# Designing a nanobody against an ester cyclase

A glutamate stands out on the surface of this ester cyclase: it sits on a strand, while the rest of the site is built from helices and loops. The binder facing it is a nanobody (VHH) of 114 residues. Every structure and outcome here is a computational prediction, and none comes from an assay.

Target sequence: MRSATSTALRVVARNLELYDTGNVAGADEVFAPDVIDHNPAGDAASGIDGMRALIAAVRDGFTGTQHRILFQQELPGGWVVLHWRMTGTHTGDAFGFAASGNPVDINGTDIIRVVDGEITEIHHVEELLKLTQQISSGAQSA

Starting binder: QVQLVESGGGLVQAGGSLRLSCAASGSISSFVRTGWYRQAPGKQRELVAAIFRSGSIDYADSVKGRFTLSRDNAKNTVYLQMNSLKPEDTAVYYCNVRTKQYYWGQGTQVTVSS

Here is the predicted structure of the unmutated complex.
């Protein structure tokens, strides 16, 4: 008999859904107000406002985004490690590049702490070099 | 800044019902999240049910279909109706609200005997 899905795993899944739906307001259902982003974008705001800005930036730059979890593991202390694949289309300004219409397909890894049903800390790395190569490529058939 | 007063816990036979109440000292419809957690001896505290400012309600899988979270904005009170109670529901139940910070109630004991 299978155990019920833990709160930590549900919150992590809900976080990925925010990006796939562009749901900036939904950050309130996922993040503690004082969440620590250990890998922030350069001048990103601290706390939950930084998380809202990140979700909005992905929404504004890409459409049809889908995150597929390739691996996840819950650890003691409310920690979750997950490795994911994100696919989508580069349809708006992102990372200093104007919309290209190019497909994107990258992996990333998050290390997330969930306390009392909310994310309180996140470490995250993404294949950003690969992403910039995908979105900056101008090789189109004429 | 937010005061929480819990009530409604107690001892009940398996299959019975209880209704927990949590009265808050603020406008409960404006809170980011309001809900109930529980902690059994020797176990981690777990989410039971929460309502978000958006109106979304999240239930733990173990209580779906048996527990119902509701709120009365005029009384600034949330309720947890617990039906079909099982011995494994035995725990201290805590009211929780989130504004810019977290507030917790003192906890109310729920004991379900077989």
């Amino acid at each position: 008999m299978r155990s019920a899905t833990s709160t930590a795993l549900r919150v992590v899944a809900r976080n990925l859904e925010l990006y796939d739906t562009g749901n900036v307001a939904g950050a309130d259902e996922v993040f503690a107000p004082d969440v620590i982003d250990h890998n922030p974008a350069g001048d990103a705001a601290s706390g939950i406002d930084g998380m809202r800005a990140l979700i909005a930036a992905v929404r504004d730059g890409f459409t049809g985004t889908q995150h597929r979890i390739l691996f996840q593991q819950e650890l003691p202390g409310g920690w979750v490690v997950l490795h994911w694949r994100m696919t989508g289309t580069h349809t708006g300004d992102a990372f200093g590049f104007a919309a290209s219409g190019n497909p994107v397909d990258i992996n990333g890894t998050d290390i997330i702490r969930v306390v009392d049903g909310e994310i309180t800390e996140i470490h995250h790395v993404e294949e950003l070099l690969k992403l910039t190569q995908q979105i900056s490529s101008g090789a189109q058939s004429a | 800044q937010v005061q929480l007063v819990e009530s409604g816990g107690g001892l009940v036979q398996a299959g019975g019902s209880l209704r927990l109440s949590c009265a808050a000292s603020g406008s409960i419809s404006s809170f980011v999240r309001t809900g109930w957690y529980r902690q059994a001896p020797g176990k981690q505290r777990e989410l039971v049910a929460a309502i978000f400012r958006s109106g979304s309600i999240d239930y733990a899988d173990s209580v779906k279909g048996r527990f119902t979270l509701s709120r009365d904005n005029a009384k600034n009170t949330v309720y947890l109706q617990m039906n079909s109670l099982k011995p494994e529901d035995t725990a201290v139940y805590y009211c929780n609200v989130r504004t810019k910070q977290y507030y917790w109630g003192q906890g109310t004991q729920v004991t379900v005997s077989s």

Residues are numbered sequentially along each chain, not by an antibody scheme. The glutamate is target E118, and at the start it meets binder R33, R98 and Y102. The binder's CDR1 and CDR2 loops reach target D28 and E29, while its framework lies against target D116. All replacements are in the binder, and each is made on the best design so far.

## F52Y

Q: Binder F52, in CDR2, rests against target E29. Is F52Y predicted to raise, lower or preserve binding?

A: It is predicted to raise it, and Y52 is carried forward. The tyrosine rests against E29 just as phenylalanine did. A hydroxyl may suit these polar surroundings, but the contacts do not explain the gain.

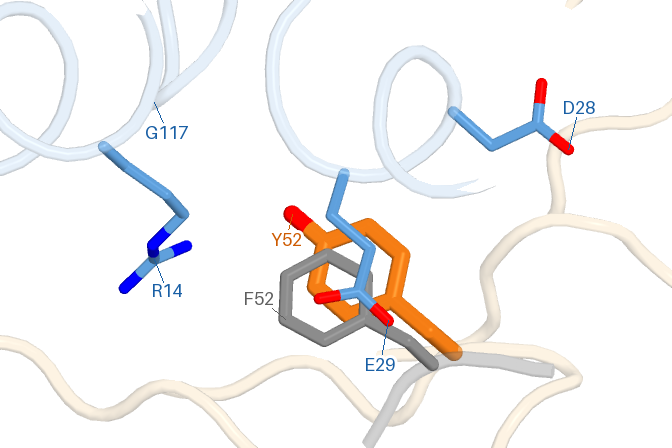
F52Y beside target R14, D28, E29 and G117, with the old side chain gray, the new one orange and target residues blue. These views use one predicted model apiece and draw its polar contacts as dashes; a bond that most other predictions lack is treated as absent in the text.

## S56P

Q: Binder S56, in CDR2, only grazes target E29. True or false: S56P would favor binding in the prediction.

A: True, and P56 is kept. The proline merely brushes target R10, but contacts shift around it. Binder V32 now meets E29, and the backbone of binder R53 hydrogen-bonds to E29. Meanwhile, binder R33 loses its packing against E118, D58 its salt bridge to R14, and Y59 its backbone hydrogen bond to R10. Proline restricts the backbone, so the benefit may lie in loop shape.

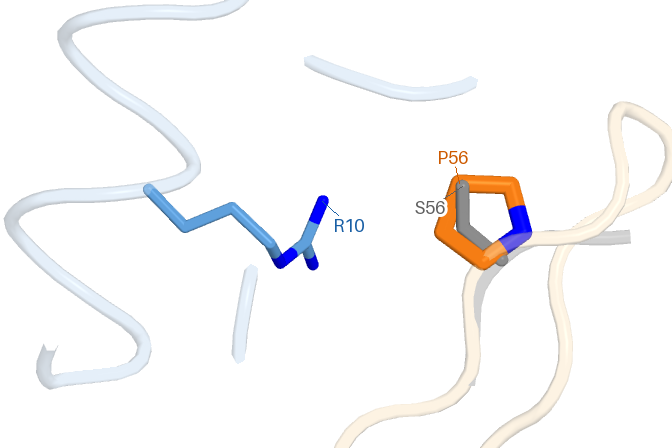
S56P near target R10, with the old binder laid onto the new pose.

## D58N+K100R

Q: Binder D58, in CDR2, lies against target T7 and forms a salt bridge with R10. Binder K100, in CDR3, skims target P33. Is D58N+K100R likely to make the binder stickier?

A: No, it is predicted to be far less sticky, and both replacements are dropped. N58 only brushes T7 and G117, while R100 skims P33 as before. The newly gained E29 contacts of V32 and R53 vanish, as does Y102's packing against E118. Removing the charge that paired with R10 is a plausible cause, though neither replacement is tested alone.

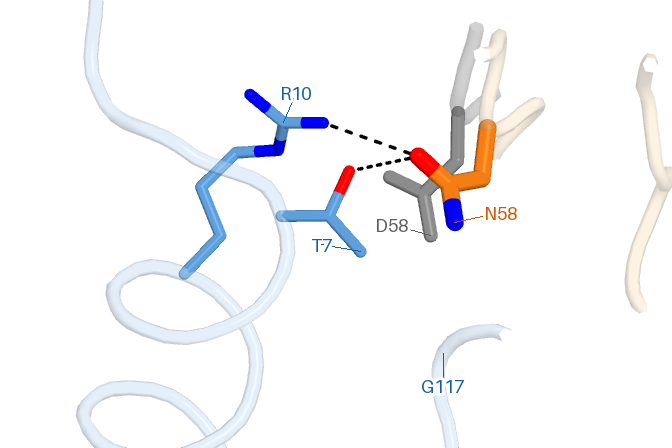
D58N with target T7, R10 and G117.

## R98A

Q: Binder R98, in CDR3, hydrogen-bonds to the backbone of target D28 and F31, leans on P33 and forms a salt bridge with E118. Hypothetically, would R98A make binding worse or better?

A: Much worse, by prediction, so R98 stays. The variant cannot be placed reliably on the target. Arginine's long, charged side chain links the target's loop to its strand, and alanine presumably has neither the reach nor the hydrogen-bond donors to do so.

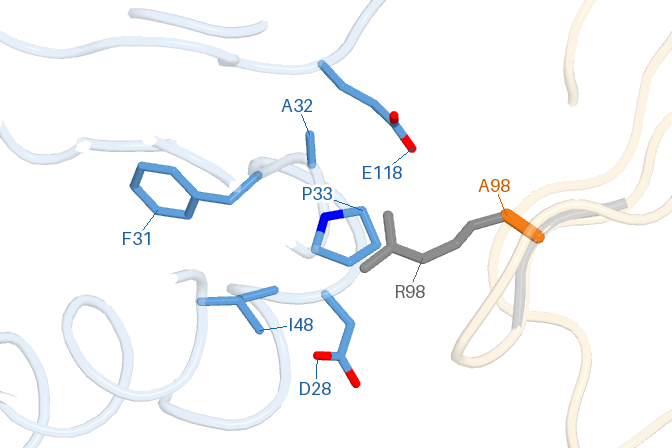
R98A laid onto the earlier design's pose, near target D28, F31, P33 and E118.

## Y102H

Q: Binder Y102, in CDR3, lies against target P33 and E118 and hydrogen-bonds to E118. Is Y102H a predicted upgrade over the best design so far?

A: No, it is a predicted downgrade and is not kept. H102 retains the packing and hydrogen bond with E118 but loses P33. Elsewhere, binder R33 gains packing against E118, and Y37 and R45 gain polar contacts with D116, while L47 leaves D116 and R53 loses its bond to E29. The smaller ring may leave P33 uncovered, although so many shifts make the cause uncertain.

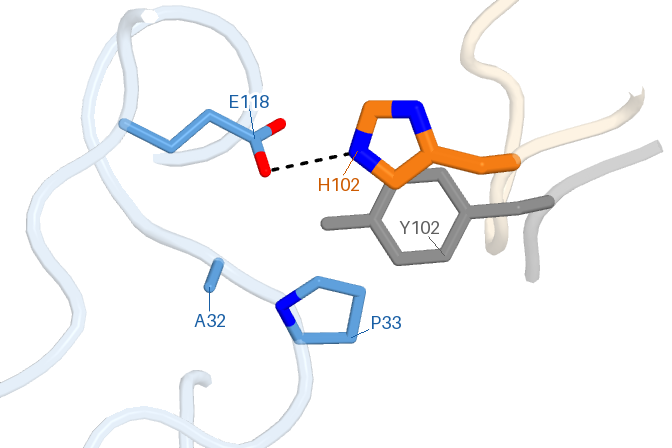
Y102H with target A32, P33 and E118.

## R98H

Q: Binder R98 still links the backbone of target D28 and F31 with P33 and E118. In what direction, if any, would R98H move predicted binding?

A: Steeply downward, so R98 remains. No dependable binding arrangement emerges. Histidine can donate hydrogen bonds, but it is shorter than arginine and mostly uncharged, which probably leaves it unable to span the same partners.

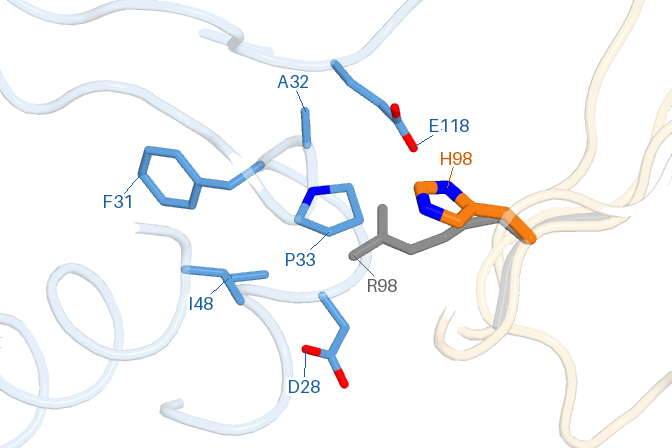
R98H laid onto the earlier design's pose, near target D28, F31, P33 and E118.

## R53V+Y59E

Q: In CDR2, binder R53 hydrogen-bonds through its backbone to target E29, and binder Y59 grazes target T7. Is R53V+Y59E predicted to raise, lower or preserve binding?

A: It is predicted to lower it greatly, and the pair is discarded. The binder's position becomes uncertain, so there are no new contacts to read. Both replacements make the binder more negative, which may suit an acid-rich site poorly, but their effects cannot be separated.

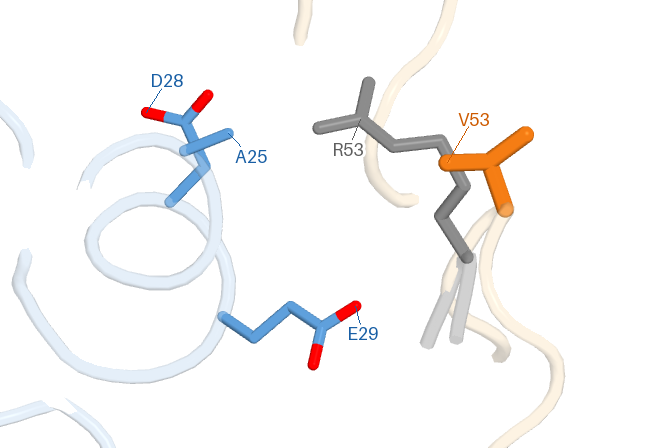
R53V with target A25, D28 and E29.

## V32S+Y52L

Q: Binder V32, in CDR1, rests against target D28 and E29. Binder Y52 lies against E29 and now also hydrogen-bonds to the backbone of target G117. True or false: V32S+Y52L would favor binding in the prediction.

A: True, by a large margin, and both are carried forward. S32 stays against D28 and hydrogen-bonds to its backbone. L52 fits against R14 as well as E29. Binder R33 takes up a hydrogen bond to the G117 backbone and nestles against E118, and the backbone of binder L47 bonds to D116.

Serine offers a donor that valine lacks, while leucine may suit the nonpolar stems of R14 and E29 and leave room for R33. The credit belongs to the pair.

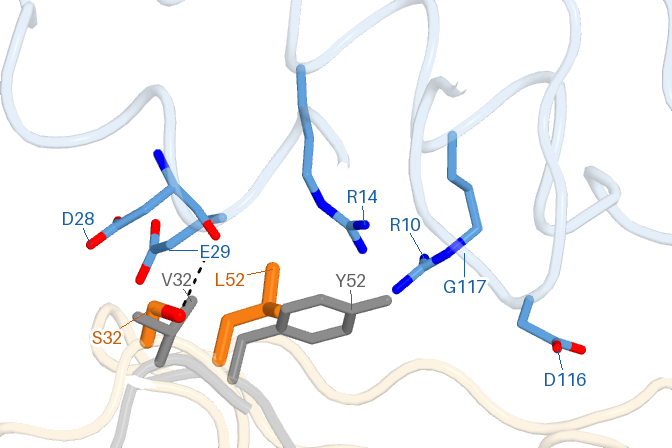
V32S+Y52L with target R14, D28, E29 and G117.

## Y59F+R98L

Q: Binder Y59 has only a glancing contact with target T7. Binder R98 keeps its bonds to the D28 and F31 backbone and to E118, and lies against D28, A32 and P33. Is Y59F+R98L likely to make the binder stickier?

A: No, it is predicted to be far less sticky, and neither is kept. The complex has no trustworthy geometry. Leucine supplies bulk but no charge or side-chain hydrogen bonds, and the earlier replacements at 98 make R98L the likelier cause.

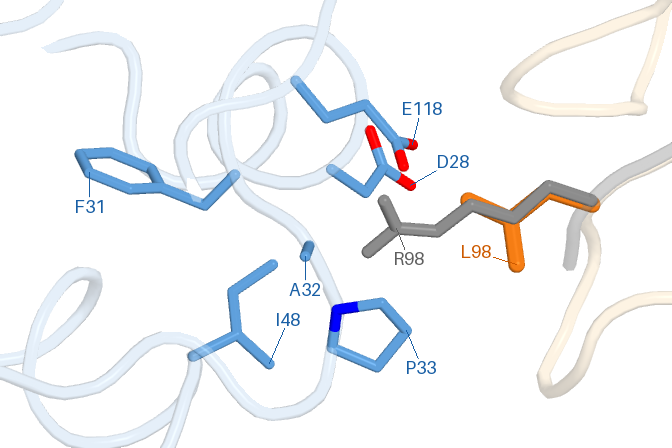
R98L laid onto the earlier design's pose, near target D28, F31, P33 and E118.

## D58Q+Y102R

Q: Binder D58 sits against target T7 and now forms salt bridges with both R10 and R14. Binder Y102 covers P33 and E118 and hydrogen-bonds to E118. Hypothetically, would D58Q+Y102R make binding worse or better?

A: Far worse in the prediction, so both are dropped. Q58 keeps T7 but loses the salt bridges, and binder L52 loses R14. R102 gains a salt bridge to E118 but gives up the ring's packing. Both designs that neutralize D58 fare badly, suggesting that its charge matters, though each carries another replacement.

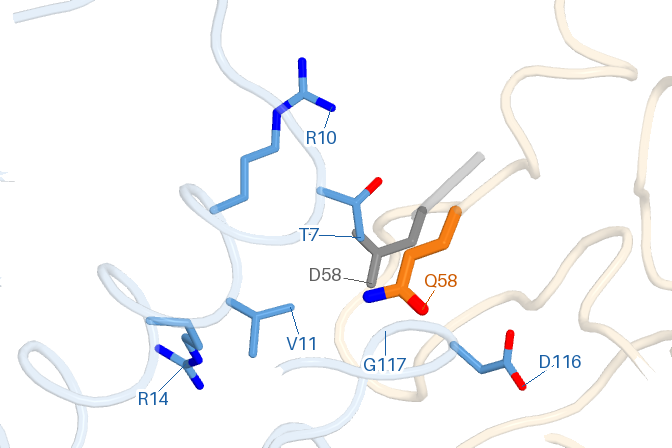
D58Q with target T7, R10 and R14.

## S32K+R53S

Q: Binder S32 touches target D28 and bonds to its backbone. Binder R53 now hydrogen-bonds to the A25 backbone, forms a salt bridge with D28 and bonds through its own backbone to E29. Is S32K+R53S a predicted upgrade?

A: No, it is a large predicted downgrade and is set aside. The binder finds no reliable placement. Serine probably cannot reach A25 and D28 as arginine does, and lysine may crowd position 32. Moving the positive charge to this nearby position evidently does not compensate.

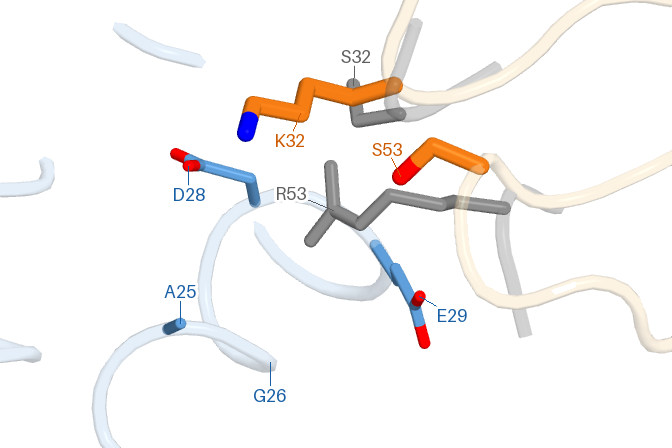
S32K+R53S with target A25, G26, D28 and E29.

## L52A+Q101T

Q: Binder L52 lies against target R14 and E29, while binder Q101, in CDR3, has no consistent target contact. In what direction, if any, would L52A+Q101T move predicted binding?

A: Sharply downward, and neither is kept. A52 reaches only E29, and T101 remains disengaged. Binder R98 gains a salt bridge to D28, but R33 loses its hydrogen bonds to the D116 and G117 backbone, and R53 its bond to A25. Alanine may leave a gap that loosens its neighbors, although Q101T could also contribute.

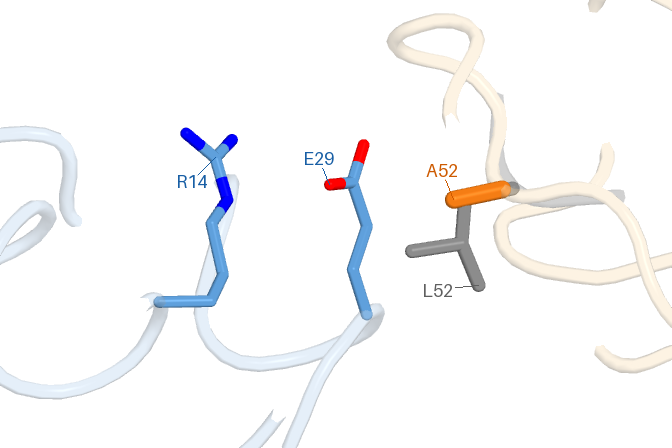
L52A with target R14 and E29.

## Y102M

Q: Binder Y102 still lies against target P33 and E118, with a hydrogen bond to E118. Is Y102M predicted to raise, lower or preserve binding?

A: It is predicted to lower it greatly, so Y102 stays. M102 only skims E118. Methionine offers neither a flat ring nor a donor for the carboxylate, which may explain why the loss is larger than it was with histidine.

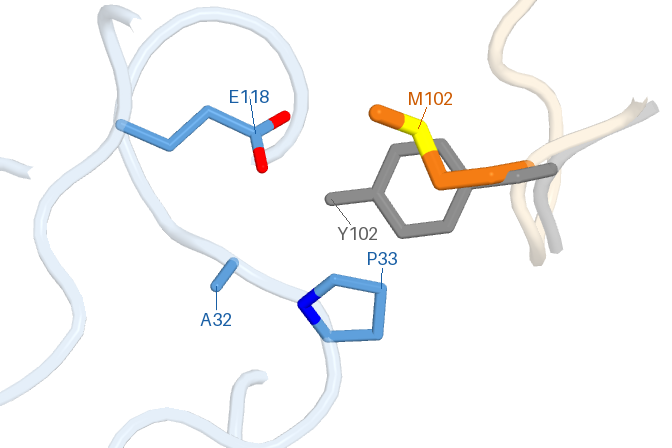
Y102M with target A32, P33 and E118.

## Y59F

Q: Binder Y59 just brushes target T7. True or false: Y59F alone would favor binding in the prediction.

A: False; predicted binding is about the same, and Y59 is retained. F59 lightly touches T7 and R10, so the hydroxyl appears to add little. This also points to R98L as the source of the loss in Y59F+R98L.

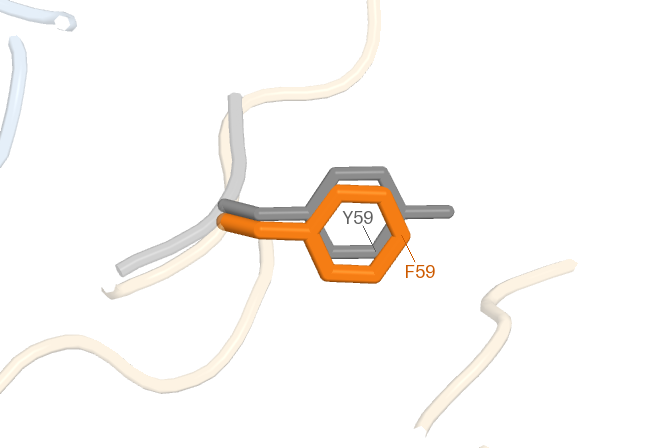
Y59F, with no target residue close enough to be drawn.

## Q101E+Y102H

Q: Binder Q101 makes no lasting target contact, while Y102 covers target P33 and E118 and hydrogen-bonds to E118. Is Q101E+Y102H likely to make the binder stickier?

A: Yes, it is predicted to be stickier, and both are carried forward. E101 settles against P33, and H102 keeps the hydrogen bond to E118. The two may share the work that tyrosine did alone. Y102H by itself was unfavorable, but that was before V32S+Y52L, so the reversal cannot be assigned to Q101E alone.

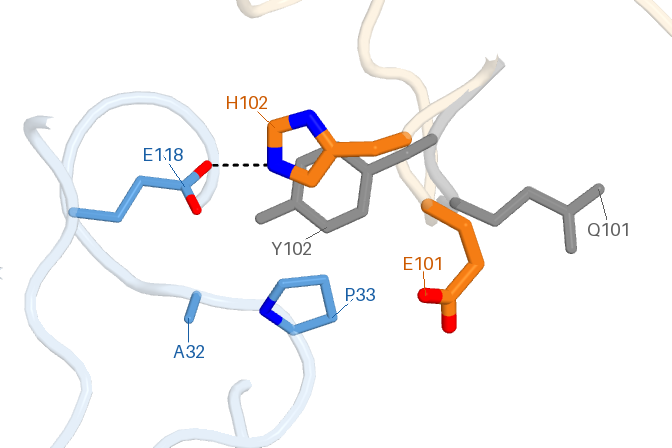
Q101E+Y102H with target A32, P33 and E118.

## R33Y+R98N

Q: Binder R33, in CDR1, hydrogen-bonds to the backbone of target D116 and G117 and lies against E118. Binder R98 bonds to the D28 and F31 backbone and touches D28 and P33. Both form salt bridges with E118. Hypothetically, would R33Y+R98N make binding worse or better?

A: Much worse, by prediction, and both arginines stay. No credible complex emerges, probably because E118 loses its charged partners. Other replacements of R98 do this on their own, so the cost of R33Y is unknown.

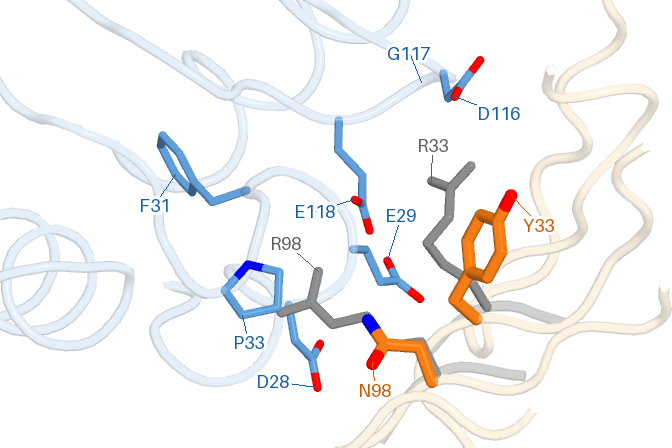
R33Y+R98N laid onto the earlier design's pose, near target D28, F31, D116, G117 and E118.

## The best design overall

The best design carries V32S+F52L+S56P+Q101E+Y102H relative to the start. It is predicted to bind far better than the starting binder, and its interface is modelled with confidence.

Final binder: QVQLVESGGGLVQAGGSLRLSCAASGSISSFSRTGWYRQAPGKQRELVAAILRSGPIDYADSVKGRFTLSRDNAKNTVYLQMNSLKPEDTAVYYCNVRTKEHYWGQGTQVTVSS

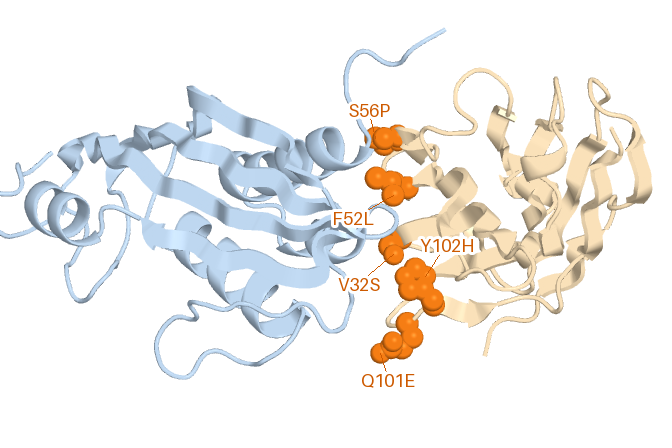
The whole final complex, with the target pale blue, the binder pale orange and side chains that differ from the start as orange spheres.

## What this target wants from a binder

The predictions most clearly favor arginine at binder position 98, joining target E118 to the backbone of D28 and F31. They also favor keeping R33 toward E118 and the D116 and G117 backbone, R53 toward A25 and D28, and acidic D58 toward R10 and R14, although these positions were changed only in pairs.

Around those charges, the favored design places a small hydrogen-bond donor at 32 beside target D28, a mid-sized nonpolar side chain at 52 against R14 and E29, and proline at 56. Binder S54 bonds to E29, and framework Y37 and L47 lie against D116. Position 102 appears to need a ring that can hydrogen-bond to E118: tyrosine, or histidine when accompanied by E101 against P33. Position 59 accepts tyrosine or phenylalanine.

The predictions argue against replacing R98 or putting methionine at 102. With less certainty, they also disfavor removing the charges at 53 and 58 or shrinking 52 to alanine.